# Shaping a minibinder against a Komagataeibacter europaeus plasmid protein

The starting design is a helical, 76-residue minibinder that lays its first and third helices against the target, a protein sequence from the Acetobacter europaeus plasmid pAEU601 (Komagataeibacter europaeus).

Target: MSFNVNDLSKDLRAFWNSNGQNTSKINANYAKRLRLALTHLYYARTQGDIAFPAPKDWRFHKLQGHENRYSIDVTGNARLHFDIVGADNGVVADITFFDPH

Starting design: QSEEALVDLYNEFLDAFPNGPEEFSKSFLDRNRDVVARFSPEARASLEHMVRLMADRTPRGRPQLEAFLERIRAAA

Folding the sequences together gives this model.
């Protein structure tokens, strides 16, 4: 269940396209863990692959009150939210990063 | 601790990936011998999982990535 760069919010695109090196649009303190989270989400084949811990329990879960929107914990209170469109091996879309500061 | 060392390791691997995983696996063991020896089974499984997902998308590099996984297991 890979994603296209256009599925990323604008703030994430420069970061992802630079292989994690360009932190001008994100809090650099989260860069190492955000890079891992995005990489894991990109290479996952199924929801089970997203749920598998790396390197910590990401608390992969569906957001309450949403049909197909999901969350993983990147670090502290920072979250990635995204849609999964389709079955277990569906497409990841509309990826946003919630940085509490 | 094991989590932070694993995060640093993943980032070093992603930085080195264009040069091939063989160079990374040797440097990893030389630099991190004590940390790798203390990895829990869960930490090793987490590393193996990530590397396998990347290997599925990188057919040319798969043999090197699989060799790297064997070195991680053997370091226990």
């Amino acid at each position: 269940m890979s994603f296209n760069v256009n599925d990323l919010s604008k703030d994430l695109r420069a970061f992802w396209n630079s292989n994690g090196q360009n932190t001008s649009k994100i809090n650099a303190n989260y860069a190492k863990r955000l890079r891992l989270a995005l990489t894991h989400l990109y290479y996952a084949r199924t929801q089970g692959d997203i749920a598998f811990p790396a390197p910590k329990d990401w608390r992969f879960h569906k957001l309450q009150g949403h049909e197909n929107r999901y969350s993983i914990d990147v670090t502290g209170n920072a979250r990635l939210h995204f849609d999964i469109v389709g079955a277990d091996n569906g497409v990841v879309a509309d990826i946003t990063f919630f940085d509490p500061h | 601790q094991s989590e932070e060392a694993l995060v640093d390791l993943y980032n070093e691997f992603l930085d080195a990936f264009p040069n091939g995983p063989e160079e990374f696996s040797k440097s990893f063991l030389d630099r991190n011998r004590d940390v790798v020896a203390r990895f829990s089974p869960e930490a090793r499984a987490s590393l193996e999982h990530m590397v396998r997902l990347m290997a599925d998308r990188t057919p040319r590099g798969r043999p090197q990535l699989e060799a790297f996984l064997e070195r991680i297991r053997a370091a226990a």

On binder helix 1, E3, E4, D8 and D15 form salt bridges along the target's basic K32, R33 and R35, while V7, Y10 and L14 make hydrophobic contacts. Binder helix 3 covers target H40, Y43 and F52, with D56 pairing with target R45. All structures and binding effects here are model predictions, and experiments might show something different.

Each candidate is built on, and compared with, the best design so far, called the parent sequence.

## Around target H40 and L36

The first candidate is M50L, in helix 3, where the methionine rests against target H40. The change is predicted to be neutral and is not kept. Leucine touches the same histidine, so these similarly sized hydrophobic residues seem interchangeable here.

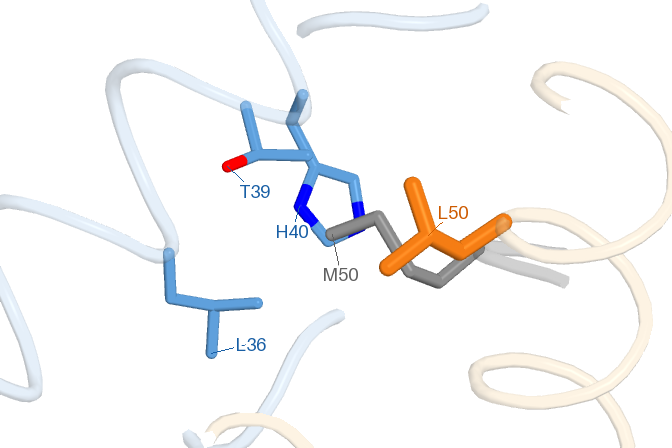
M50L near target L36, T39 and H40, with the old side chain gray, the new one orange and target residues blue. The close-ups each come from a single predicted structure, whose polar contacts are dashed; the text follows the consensus of the predictions, so the two can differ.

Next comes Y10A, which removes a helix 1 aromatic ring that leans on target L36. It is predicted to be beneficial and becomes the parent sequence. Alanine still reaches L36, so the contact does not need the ring. Tyrosine may fit awkwardly here, and alanine is also a better helix former.

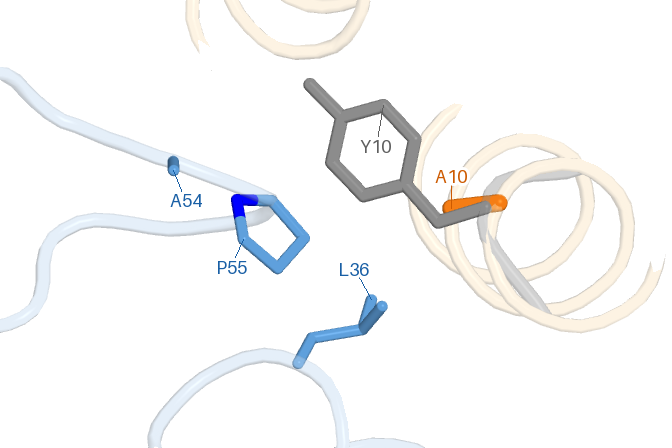
Y10A with target L36, A54 and P55.

N11L and P18G arrive together in helix 1. N11 hydrogen-bonds to target R35 and the backbone of target K32, while P18 only grazes target N19. The pair is predicted to bind worse. L11 lies against target K32 and L36 without those hydrogen bonds, G18 makes no lasting contact, and binder D15 loses a bond to target Q21. Losing the asparagine's amide is a plausible cause, but glycine's flexibility could also contribute.

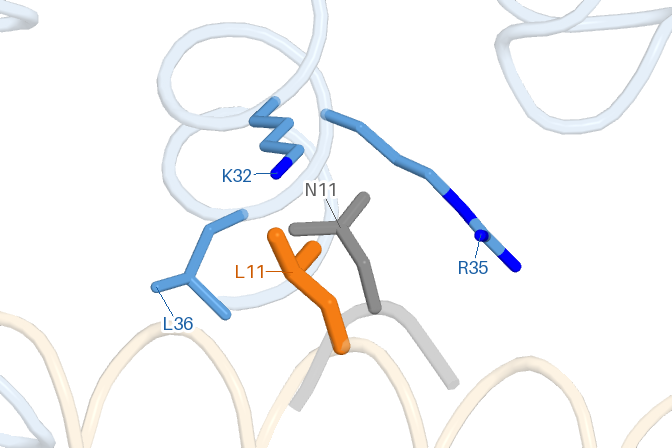
N11L with target K32, R35 and L36.

M50Y with L53G alters helix 3, where M50 meets target H40 and L53 meets target A44 and D49. This candidate underperforms in silico by a wide margin. Y50 spreads across target H40, A54 and P55, but G53 hardly reaches target Y43, and binder H49 loses its bond to the backbone of target D49. Glycine probably leaves a gap and loosens the helix, although tyrosine may be crowding the site too.

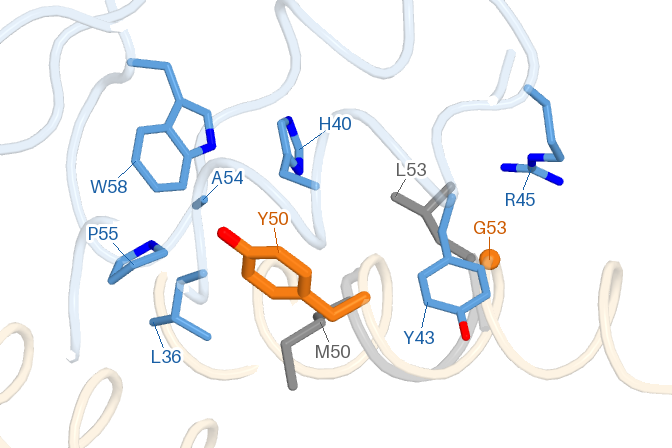
M50Y and L53G with target L36, H40, Y43, R45, A54, P55 and W58.

## The Y43 edge and the H40 patch

T58E sits in the loop after helix 3, where threonine just brushes target Y43. The predicted effect is neutral, so the parent sequence stays. Glutamate lies along Y43 and hydrogen-bonds to it, but a bond at the rim may offer little over bonding to water.

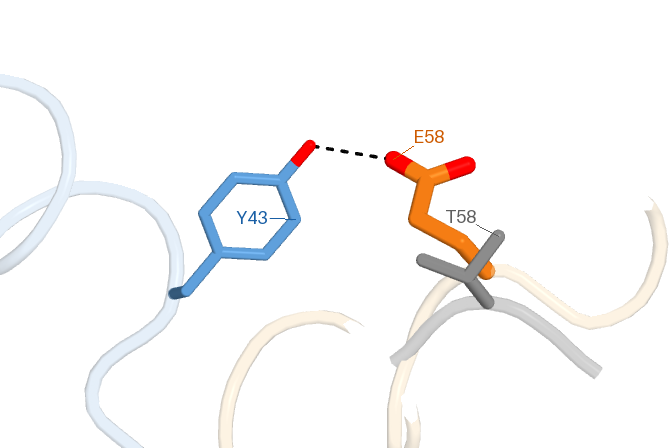
T58E beside target Y43.

Another candidate combines S25E, at a helix 2 position with no stable target contact, and M50L, at the methionine against target H40. It outperforms the parent sequence in silico, and both changes carry forward. E25 also stays clear of the target and L50 still touches H40, so the contacts do not explain the gain. M50L was neutral alone, hinting at an indirect role for E25, but that was before Y10A.

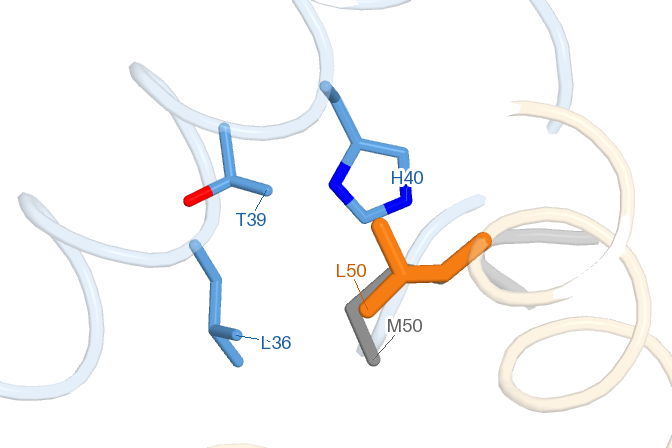
M50L with target L36, T39 and H40.

## The R35 side and the F52 loop

L14V shortens a helix 1 leucine that sits against target R35 and T39 and bonds through its backbone to target N19. The change is predicted to be deleterious. Valine keeps only the R35 contact, and the hydrogen bonds from binder N11 to target R35 and binder D15 to target Q21 weaken or vanish. Leucine's reach likely helps seat this end of the helix.

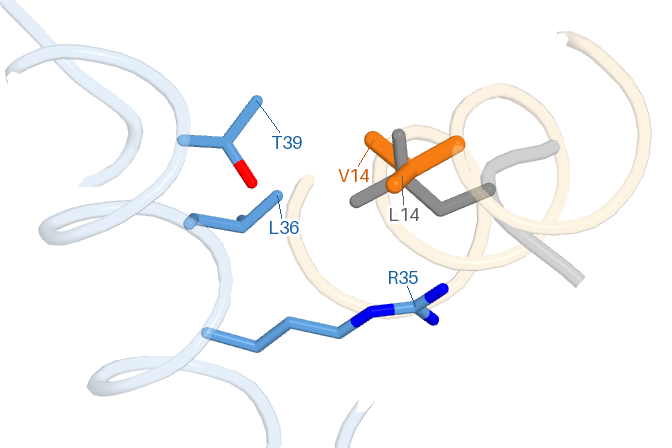
L14V with target R35, L36 and T39.

N11W and D15E act on the same helix face. N11 holds target K32 and R35 by hydrogen bonds, while D15 forms a salt bridge with R35 and a hydrogen bond with target Q21. Predicted binding is far worse. No reliable binding mode emerges, so there are no new contacts to interpret. Tryptophan may be too bulky, and glutamate keeps the charge but could misplace it.

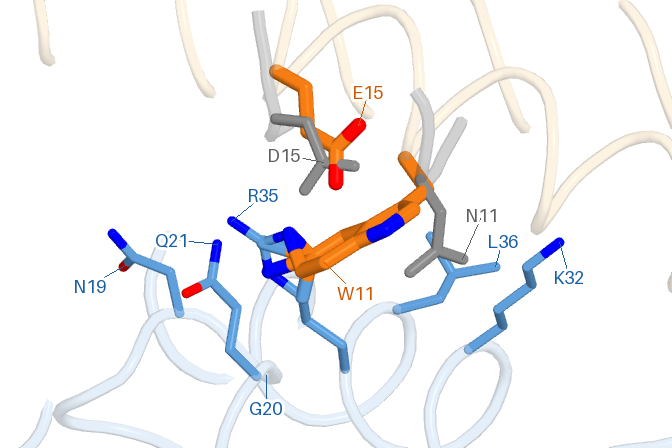
N11W and D15E with target N19, G20, Q21, K32, R35 and L36.

Over on helix 3, H49F is paired with L50A. Binder H49 touches target F52 and D49, hydrogen-bonding to the latter's backbone, and L50 contacts target H40. The pair is predicted to be strongly deleterious, and the binder cannot be placed with confidence. Phenylalanine lacks histidine's hydrogen-bonding nitrogens and alanine offers less packing surface, so either loss could matter.

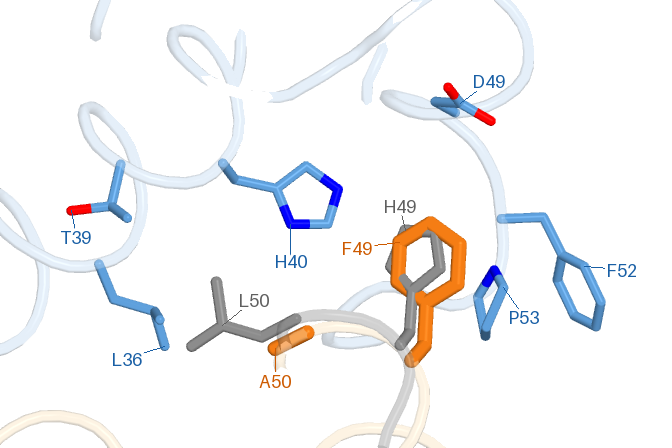
H49F and L50A with target L36, T39, H40, D49, F52 and P53.

N11L with D15Y replaces the asparagine bonded to target K32 and R35 and the aspartate bonded to target Q21 and R35. This candidate is predicted to bind much worse, with no dependable docked arrangement. Both polar partners of R35 give way to more hydrophobic residues, which likely suit its charged tip poorly.

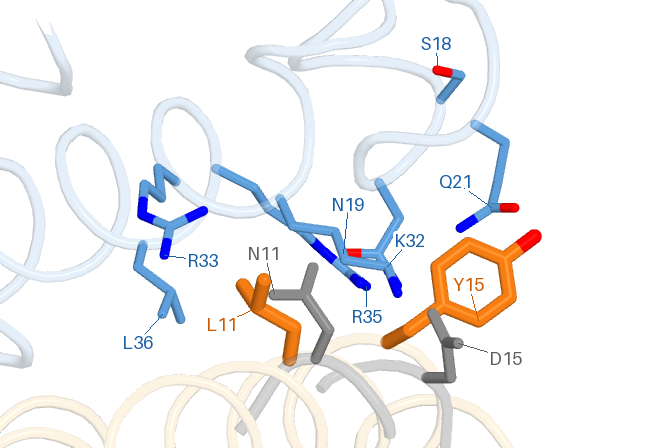
D15Y and N11L, laid onto the earlier design's pose, with target S18, N19, Q21, K32, R33, R35 and L36.

D15H and M54I change the helix 1 aspartate that engages target Q21 and R35 and a helix 3 methionine lying on target Y43. The combination underperforms in silico. I54 keeps the Y43 contact, but H15 only skims Q21 and R35, and binder N11 loses a hydrogen bond to R35. The missing negative charge is the more obvious suspect, though isoleucine's effect is not tested separately.

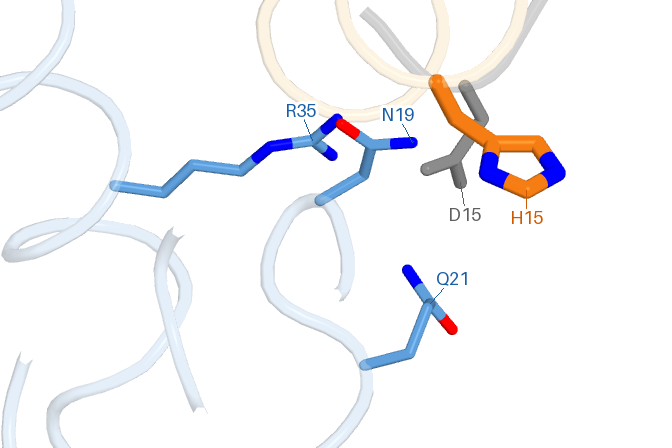
D15H with target N19, Q21 and R35.

## The ends of helix 3 and the L36–P55 surface

R57H changes a residue at the end of helix 3 that hydrogen-bonds to the backbones of target M1, Y43 and A44 and lies against target Y43 and R45. It is predicted to bind worse. Histidine retains only the contacts with Y43. Arginine's length and broad hydrogen-bonding tip probably let it span backbone carbonyls that a short ring cannot.

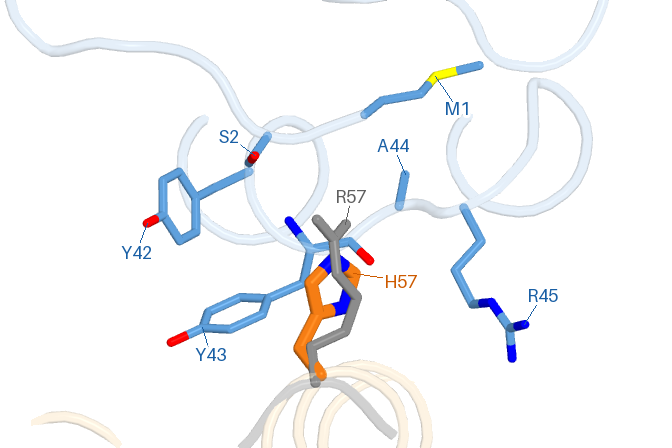
R57H with target M1, S2, Y42, Y43, A44 and R45.

A10L enlarges the helix 1 alanine touching target L36. This is predicted to be neutral, and alanine stays. Leucine adds a contact with target P55, while bonds from the binder to target N19 and Q21 disappear, possibly offsetting it. Since leucine is tolerated, tyrosine's drawback may be its rigid ring or hydroxyl more than size alone.

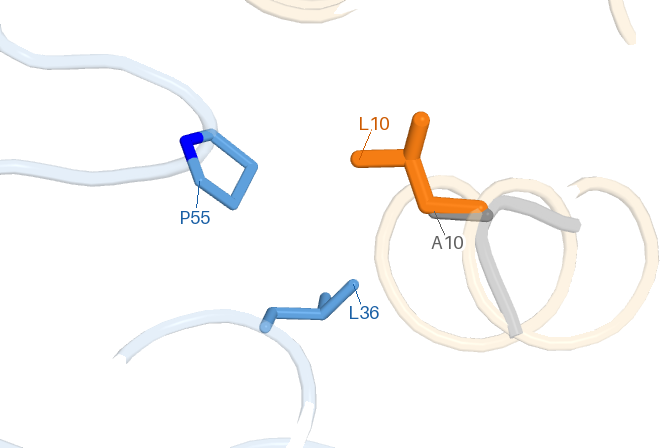
A10L with target L36 and P55.

L14S and M54S put a small polar residue on each contact helix. L14 touches target N19, R35 and T39, and M54 touches target Y43. The pair is predicted to be deleterious. The binder shifts: S14 has no lasting contact, S54 makes a backbone hydrogen bond to target R35, and binder D8 and D15 switch to target R33 and K32, respectively. The hydrophobic side chains probably help fix the alignment, since acids can find other partners along this basic helix.

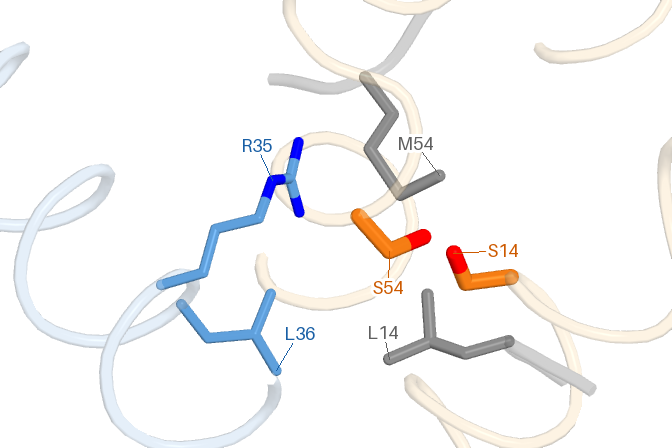
L14S and M54S with target R35 and L36, the old binder laid onto the new pose.

S46F is tried with T58E. S46, in helix 3, touches target A54 and hydrogen-bonds to the backbone of target P53, while loop residue T58 grazes target Y43. The candidate is predicted to bind better and becomes the parent sequence. F46 nestles among target L36, H40, F52, A54 and W58, and E58 hydrogen-bonds to Y43, although the bonds to target N19 and Q21 are lost. T58E was neutral in an earlier parent sequence, so filling this largely hydrophobic pocket is the likelier source of the gain, but S46F is never tested alone.

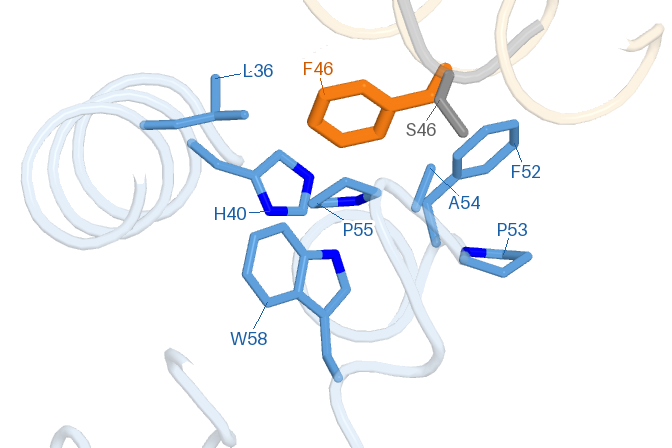
S46F with target L36, H40, F52, P53, A54, P55 and W58.

A43Q changes a helix 3 alanine that has no steady hold on the target. It comes out neutral in silico and is not adopted. Glutamine does not engage the target either, and the contact shifts elsewhere, including F46 losing target F52, have no clear net effect.

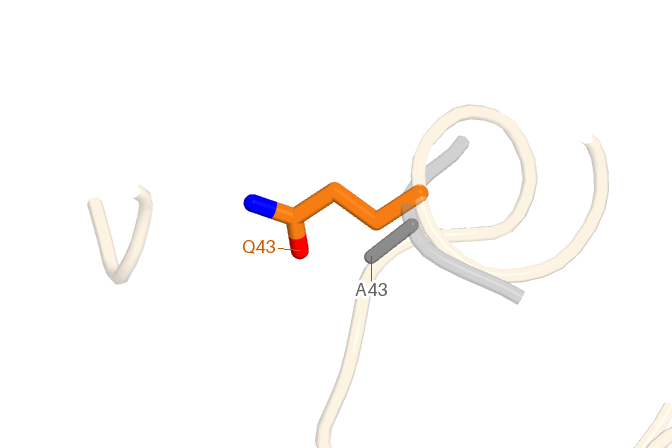
A43Q, with no target residue close enough to be drawn.

## The whole interface

The best design carries Y10A, S25E, S46F, M50L and T58E. It is predicted to bind far better than the starting design, with a confidently modelled interface.

Final design: QSEEALVDLANEFLDAFPNGPEEFEKSFLDRNRDVVARFSPEARAFLEHLVRLMADREPRGRPQLEAFLERIRAAA

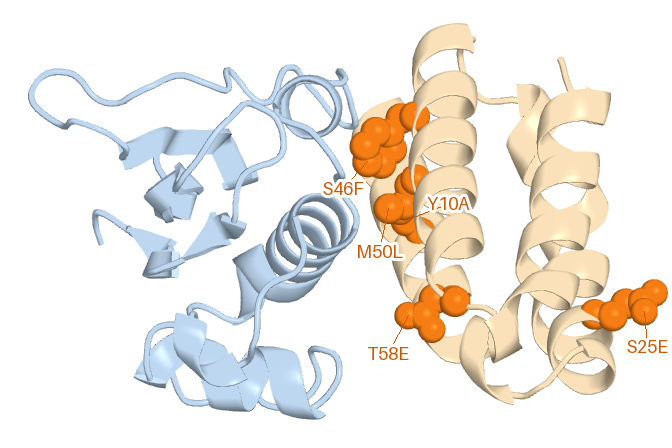
The final complex, with the target pale blue, the binder pale orange and side chains that differ from the start as orange spheres.

On helix 1, the predictions favor N11 and D15 as polar partners for target R35, with leucine at binder position 14 reaching target T39. Position 10 accepts alanine or leucine against target L36 and does less well with tyrosine. Binder V7 and D8 sit against target K32, though neither is varied.

On helix 3, the predictions favor phenylalanine at position 46, in the pocket by target L36 and W58, and arginine at 57 to reach the target's backbone. Position 50 takes leucine or methionine. Evidence from paired changes supports keeping binder H49 against target D49 and hydrophobic residues at 53 and 54 against target Y43. An added rim contact, such as that of binder E58, is not enough alone.

The changes to avoid are those that disturb the polar network around target R35, shorten binder L14 or R57, or strip helix 3 of its hydrophobic side chains.